User: The target is the bacterial heat-inducible transcription repressor HrcA C-terminal domain-containing protein.

Target sequence: MLSDRKKFLLETIIKEYVKTATPVSSGMLVEKYKLAVSPATVRNEMMELEEEGYIHQPHTSAGRLPTGLAYESFWQDLLTIKKRKELKEAEIKILENLFKREEAAYKQTAKTIAELANGAVFWAFHKNDLYYTGLANLFVQPEFKQVNAVCDMSGIIDRLEEIIDDIFEGLKEGEQAMIGPKNPFGNFLSTVLVKYKDKGRSGLFGIIGPMRMDYGRNLALVEFIKNKFA

Starting minibinder: MTEEQKYILETLRELVQKVLRMKREGRISYEAFVVLLKAVYNWFLELSGLTEEDMSFEEVVKELGVDLEDVYEEIKRN

This is the structural model for those sequences.
């Protein structure tokens, strides 16, 4: 278990990287967050986090970015804090006004959630009834600004329905995250999803994004969907 | 176009055709498909080092194998 100081530092690194997609340096952290300790102290603590597998340096002279282990730890912490406010009241009101238990409203709700999450959304109303939106939101991410990403995305699209059917069969009910190497859509991506019951049948709603997605926000978004069927 | 640019375009064409099939099956809306096409167009330009003056949206959409009828409202818009 991480000390309180290292846990605070890790959460700060995660939140900064989620926002900027820029590897984080000790000097930047000290300056931006007005830490009472030297950059050298923060650097040593970051070295400890790296040795423990929570952050890594993507290349020489780069700052640090979180690993899948860091995001897994952060996700588990989010699940224990049920009262965090991750959505603005206006965002909640928009979703509440859109949501109705009919197909056209589901598609509009999914489209709005994709915009709020800046990610791709899928909704499996039952095993053979899939809807997708927001795929374009992935293309604009820094992670997709390279030629090899085109091939990766094409492969993901090939297997999209197969992957979702496998997830649908194998998941327990509730909110879940599949992060990086555990993500069946791609090891550089993450999926935050919820499996819920609706009139005796299971439904599945998920948000696909880069591993650096906003997990707290996406948890709140899938919770919104779950709560409409609870 | 260079061989790399042709490879990029062919790969993007395959991607777009898969998504177009999903649209025709009702799994993605017309609006979502058009937004995707715009993103793919910009992505092609960035990866290829091209500009809008080198290849227009309509030219790239045709190279991606998308019928103008599938994007008619977007082509009509000023």
């Amino acid at each position: 278990m991480l000390s309180d100081r290292k846990k605070f530092l890790l959460e700060t690194i995660i939140k900064e990287y989620v926002k900027t997609a820029t590897p984080v340096s000790s000097g930047m952290l000290v300056e931006k967050y007005k830490l009472a300790v030297s950059p050298a102290t923060v650097r040593n603590e970051m070295m400890e986090l790296e040795e423990e597998g929570y952050i890594h340096q993507p290349h020489t002279s780069a700052g640090r970015l979180p690993t899948g282990l860091a995001y897994e730890s952060f996700w588990q912490d989010l699940l224990t804090i049920k009262k965090r406010k991750e959505l603005k009241e206006a965002e909640i009101k928009i979703l509440e006004n859109l949501f109705k238990r009919e197909e056209a409203a589901y598609k509009q709700t999914a489209k709005t959630i994709a915009e709020l999450a800046n990610g791709a959304v899928f909704w499996a109303f039952h095993k053979n009834d899939l809807y997708y939106t927001g795929l374009a939101n992935l293309f604009v991410q820094p992670e997709f600004k390279q030629v090899n990403a085109v091939c990766d995305m094409s492969g993901i699209i090939d297997r999209l329905e197969e992957i979702i059917d496998d997830i649908f069969e194998g998941l327990k009910e509730g909110e879940q995250a599949m992060i990086g190497p555990k993500n069946p859509f791609g090891n550089f991506l993450s999926t935050v999803l919820v499996k819920y019951k609706d009139k005796g049948r299971s439904g599945l709603f998920g948000i696909i994004g880069p591993m650096r997605m906003d997990y707290g926000r996406n948890l709140a978004l899938v919770e919104f969907i779950k709560n409409k069927f609870a | 176009m260079t061989e790399e640019q042709k490879y990029i375009l062919e790969t993007l064409r395959e991607l777009v055709q898969k998504v177009l099939r999903m649209k025709r099956e009702g799994r993605i809306s017309y609006e979502a498909f058009v937004v995707l096409l715009k993103a793919v167009y910009n992505w092609f330009l960035e990866l290829s080092g091209l500009t809008e003056e080198d290849m227009s949206f309509e030219e790239v959409v045709k190279e991606l194998g998308v019928d103008l009828e599938d994007v008619y409202e977007e082509i009509k818009r000023n």

Advisor: All structures and binding effects discussed here are computed predictions, not measurements.

User: Should the binder mutant V35→E bind the target worse than the starting design?

Advisor: No, it is predicted to bind far better, and it becomes the current lead. V35, on the binder's second helix, only grazes target A136, while glutamate grazes both A136 and K111. A negative charge near that lysine may help, but such light contacts do not explain so large a gain.

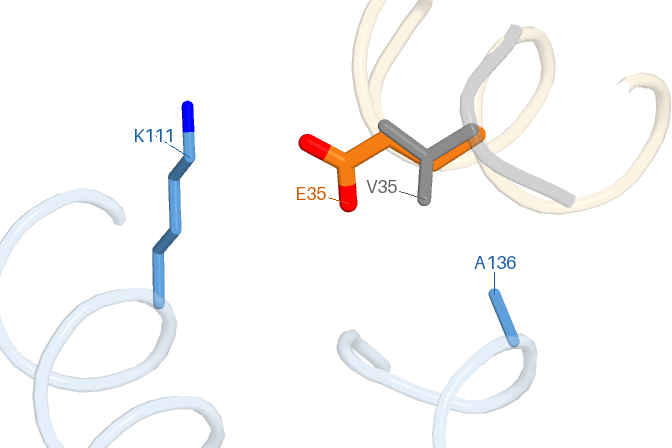
V35→E beside target K111 and A136, with the old side chain gray, the new one orange and target residues blue. Throughout, dashed lines are the polar contacts of just the one model drawn; the text follows the consensus of the predictions, so the two can differ.

User: Does E4→I/L15→E/E25→K improve binding?

Advisor: No, the prediction is a large regression, with no reliable bound arrangement. In the current lead's first helix, E4 brushes target V147, L15 rests against F139, M153 and S154, and E25 lies near the like-charged E161. Burying a charge at position 15 is the likeliest problem, though the substitutions are not separated here.

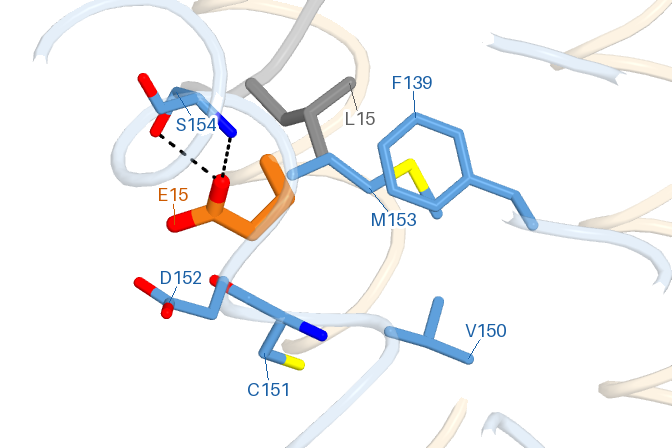
L15→E with target F139, V150, M153 and S154.

User: Could V40→Y weaken the interaction?

Advisor: Yes, it is expected to weaken it greatly. Either residue contacts target F139 from the second helix, but with tyrosine, binder L15 trades F139 for V150, and binder I8 and V19 lose target V147 and L135. The bulky ring may unsettle the neighboring helix, despite some new contacts.

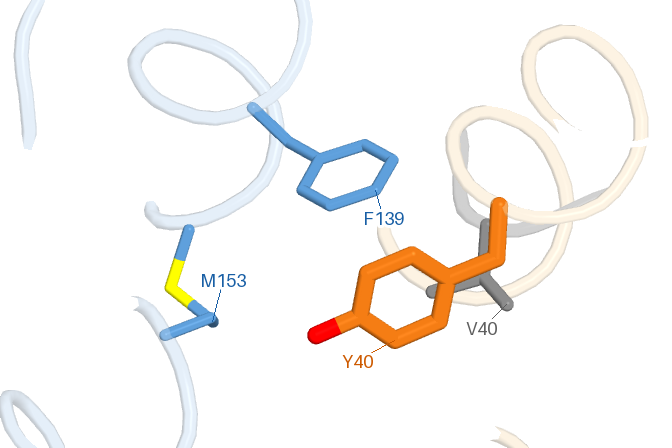
V40→Y beside target F139 and M153.

User: Relative to the current lead, would L47→W raise or lower binding?

Advisor: Lower it sharply, according to the prediction. Tryptophan keeps this second-helix position's contacts with target Q146 and V147 and adds V150. However, binder L15 loses target F139 and S154, and binder K18 loses I157, suggesting that the large ring fits at the first helix's expense.

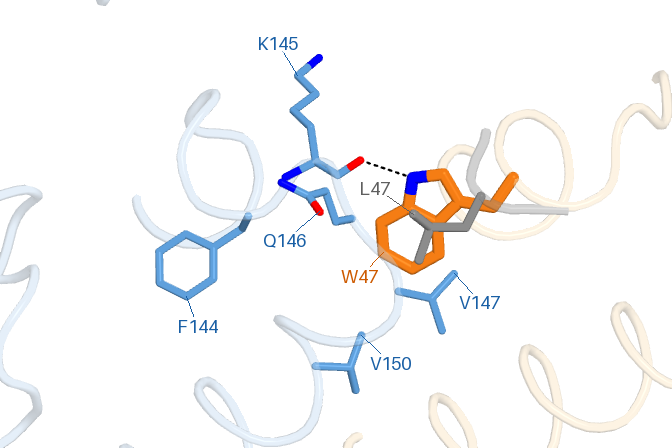
L47→W with target F144, K145, Q146, V147 and V150.

User: So if I introduce I28→V/A39→L/L47→F, does binding go down?

Advisor: Yes, predicted binding drops. In the binder's loop, V28 settles against target Y132, and on the second helix L39 adds target V140. But F47 only skims target Q146 and V150, where leucine sat firmly against Q146 and V147, and binder L15 again loses F139 and S154. No single substitution can be blamed.

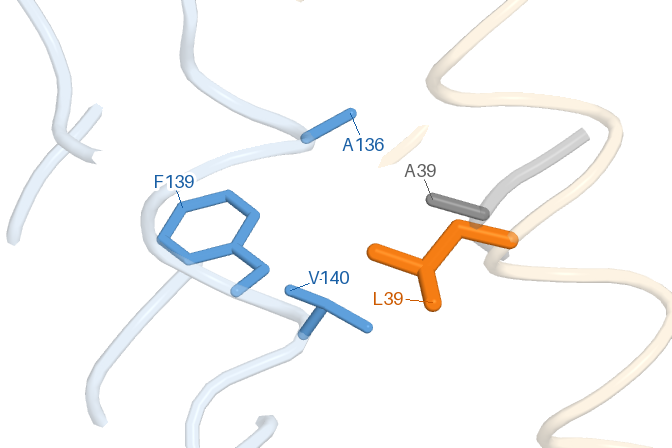
A39→L beside target A136, F139 and V140.

User: What's the binding verdict on R27→G?

Advisor: Unfavorable: far weaker predicted binding, with no dependable placement on the target. In the current lead, loop residue R27 lies against target Y132, and their backbones share a hydrogen bond. Glycine could still make that bond, but it removes the side-chain contact and probably loosens the loop.

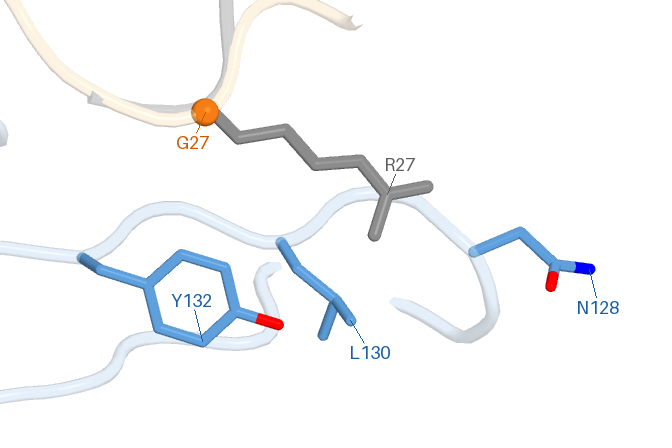
R27→G laid onto the earlier design's pose, with target N128, L130 and Y132.

User: Should V19→T/S29→E/A39→T bind worse than the current lead?

Advisor: Yes, far worse in the prediction. Loop residue E29 gains a salt bridge to target K107, but first-helix T19 loses target L135, and T39 exchanges target A136 for V140. Binder V40 also loses F139. Polar hydroxyls may suit this greasy patch poorly, although their individual effects are unknown.

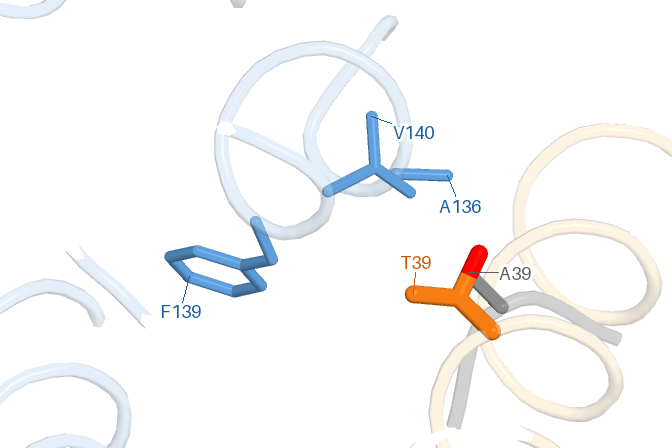
A39→T beside target A136, F139 and V140.

User: Is L36→F an improvement?

Advisor: No, it is a predicted regression. From the second helix, leucine touches both target L135 and F139, whereas phenylalanine keeps only F139. A branched side chain seems to fit here better than a flat ring.

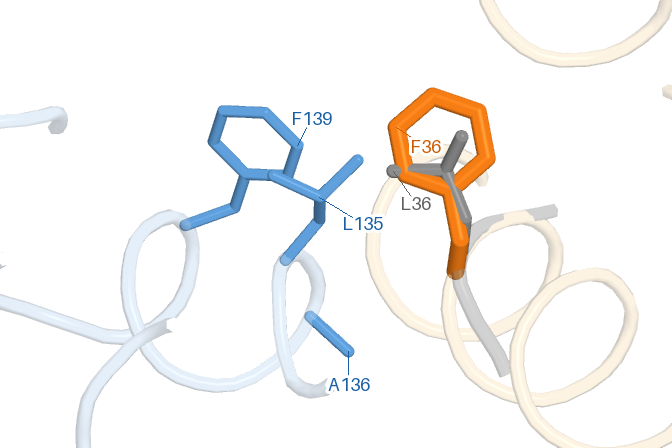
L36→F with target L135, A136 and F139.

User: Could L15→F weaken the interaction?

Advisor: Unlikely; it is predicted to strengthen it, and it joins V35→E in the current lead. Phenylalanine keeps leucine's contacts with target F139, M153 and S154 and adds V150, while binder M22 gains target I157. Reaching more of this largely hydrophobic surface plausibly helps.

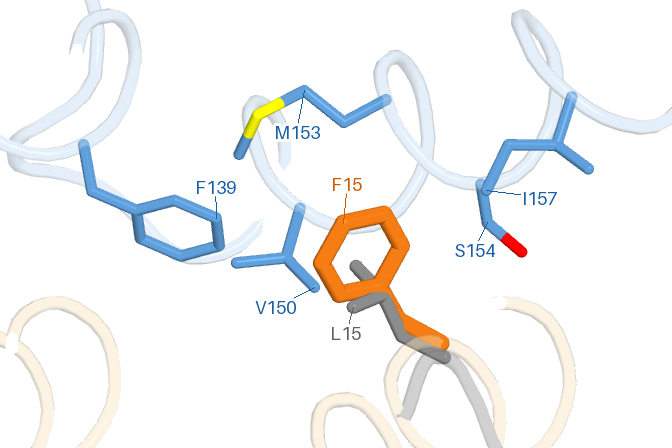
L15→F among target F139, V150, M153, S154 and I157.

User: Would K23→V/E25→K/W43→L be expected to raise or lower binding?

Advisor: Raise it, by the prediction, so all three enter the current lead. Position 23, on the first helix, has no lasting target contact either way. K25 only brushes target E161 but removes a like-charge pairing. On the second helix, L43 touches just target K145, giving up tryptophan's broad contacts and its hydrogen bond to the F144 backbone. Relief of repulsion may outweigh that loss, but the credit cannot be assigned.

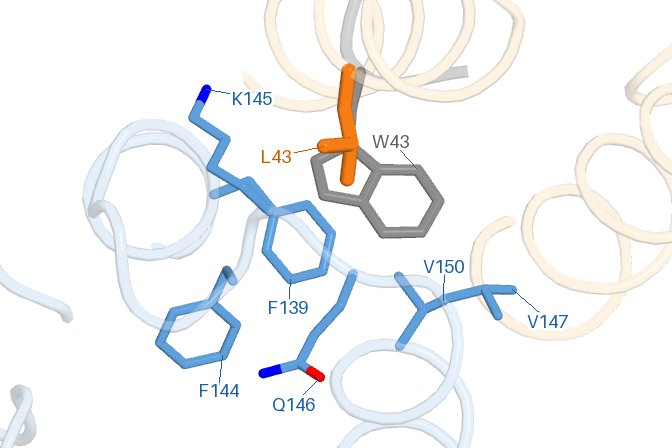
W43→L with target F139, F144, K145, Q146, V147 and V150.

User: If I introduce K18→T, does binding go down?

Advisor: Yes, computed binding falls. From the first helix, K18 hydrogen-bonds to the backbone of target S154 and forms a salt bridge with D158. Threonine still touches I157 and D158 but makes neither bond, probably because it is short and uncharged. A new salt bridge from binder E35 to target K111 does not compensate.

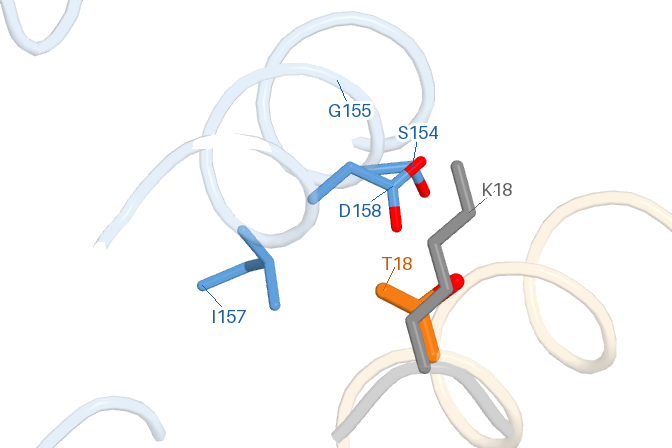
K18→T beside target S154, G155, I157 and D158.

User: What's the verdict on I28→L?

Advisor: Indifferent: no real change in predicted binding, so the current lead keeps I28. Both residues lean on target Y132 from the loop, and leucine also reaches L135 without evident benefit.

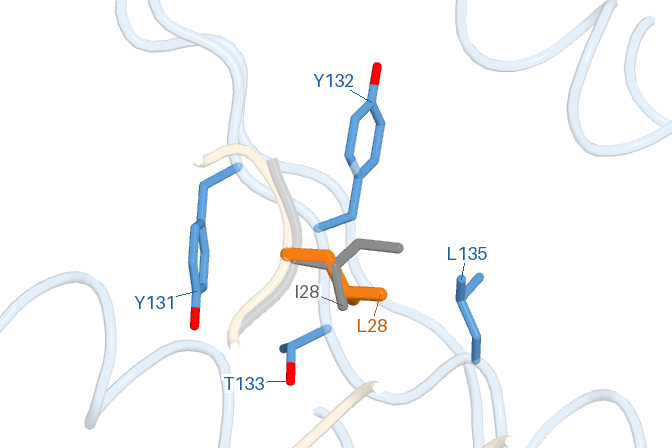
I28→L with target Y131, Y132, T133 and L135.

User: Should F15→I bind worse than the current lead?

Advisor: No, it is expected to bind about the same, and F15 stays. Isoleucine holds target F139, V150 and S154 but loses M153 and I157, while binder Y7 and I8 gain target C151 and V147. An aromatic ring therefore seems unnecessary; a hydrophobic side chain reaching both F139 and V150 may suffice.

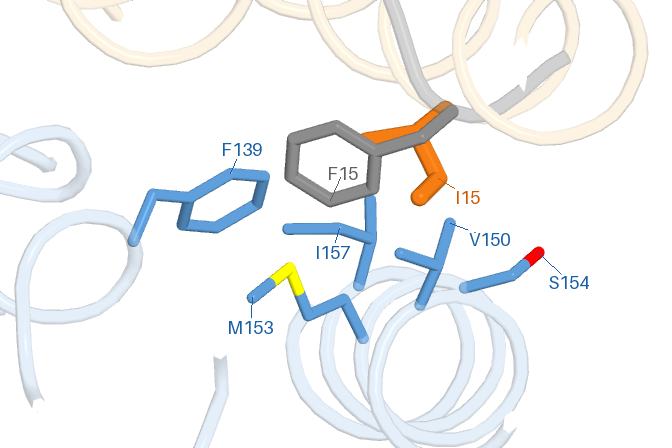
F15→I among target F139, V150, M153, S154 and I157.

User: Does F15→H/K18→L/E35→D represent an improvement?

Advisor: No, modelled binding is weaker. Histidine keeps phenylalanine's neighbors and adds hydrogen bonds to target S154 and the V150 backbone, while D35, like E35, only grazes target A136. L18 loses lysine's salt bridge and hydrogen bond. That echoes K18→T, though burying a polar histidine may also carry a cost.

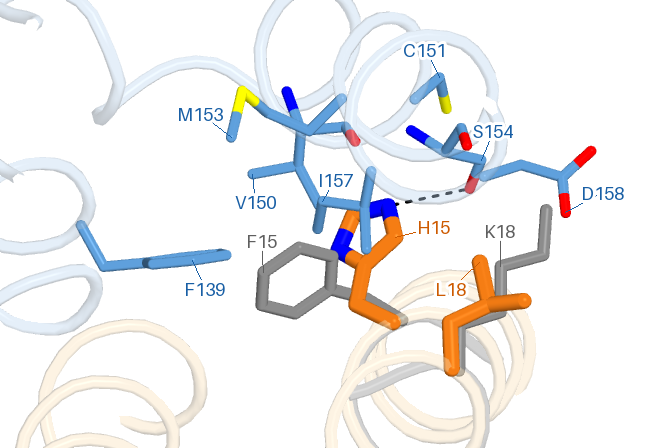
F15→H/K18→L with target F139, V150, M153, S154, I157 and D158.

User: Could R27→F weaken the interaction?

Advisor: Unlikely; predicted binding stays similar, and R27 remains. In the current lead, arginine has a salt bridge to target E161 and a hydrogen bond to the N128 backbone. Phenylalanine gives up both but keeps the contacts with L130 and Y132 and the backbone bond to Y132. Together with R27→G, this suggests that a substantial side chain matters more than its charge.

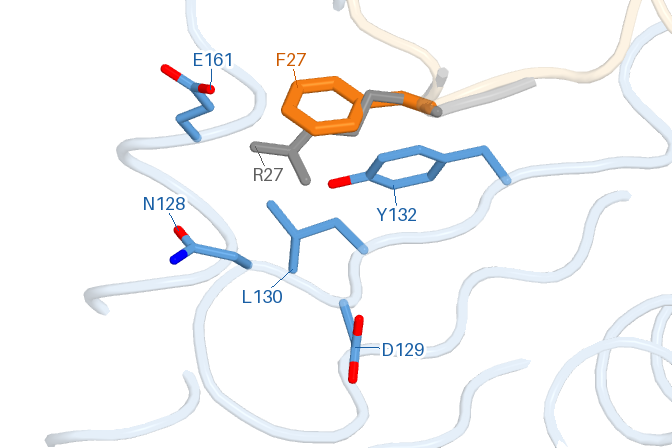
R27→F with target N128, D129, L130, Y132 and E161.

User: Would S29→Q raise or lower binding?

Advisor: Neither; predicted binding is essentially unchanged, so S29 stays. Serine just skims target Y131, whereas glutamine hydrogen-bonds to it and lies against both Y131 and K107. These loop contacts may merely replace interactions with water.

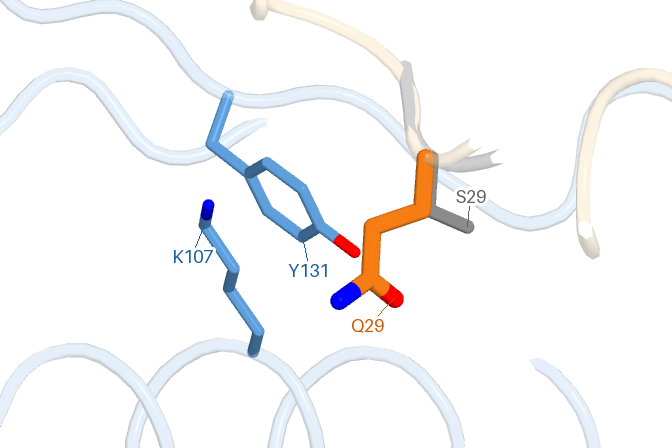
S29→Q beside target K107 and Y131.

User: Which design comes out best overall?

Advisor: The one carrying L15→F/K23→V/E25→K/V35→E/W43→L. It is predicted to bind far better than the start, and its interface is modelled with confidence.

Its sequence: MTEEQKYILETLREFVQKVLRMVRKGRISYEAFVELLKAVYNLFLELSGLTEEDMSFEEVVKELGVDLEDVYEEIKRN

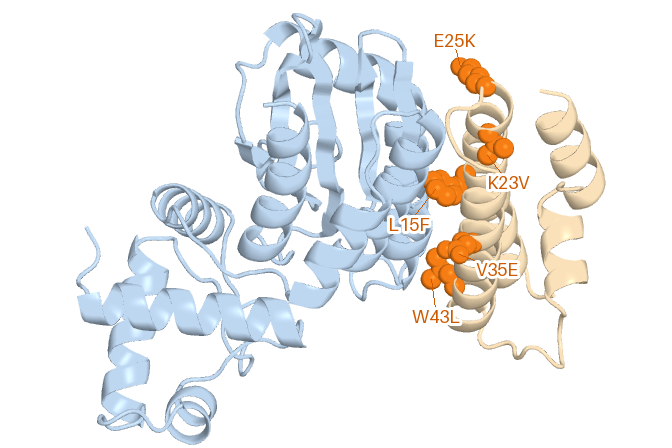
The whole final complex, with the target pale blue, the binder pale orange and side chains that differ from the start as orange spheres.

User: What does this target want from a binder?

Advisor: The predictions favor a closely fitted hydrophobic face over target L135, F139, V150, M153 and I157. Binder position 15 sits at its center, where phenylalanine and isoleucine do about equally well, surrounded by V19, M22, L36, A39 and V40. Nearby, L47 meets target K145 and Q146, and position 43 can be leucine, at least alongside V23 and K25.

Around that face, they favor lysine at binder position 18 to reach target S154 and D158, glutamate at 35 near target K111, and possibly the removal of the negative charge at 25 beside target E161. In the loop, position 27 does well with arginine or phenylalanine lying against target Y132 while the backbones pair. Extra contacts from positions 28 and 29 bring no clear gain.

The predictions argue against large aromatic residues at 36, 40 and 47, glycine at 27, and loss of the lysine at 18. Charged or polar residues at 15, 19 and 39 also look unfavorable, though that evidence comes only from combined substitutions. A new contact is best judged together with what it displaces elsewhere.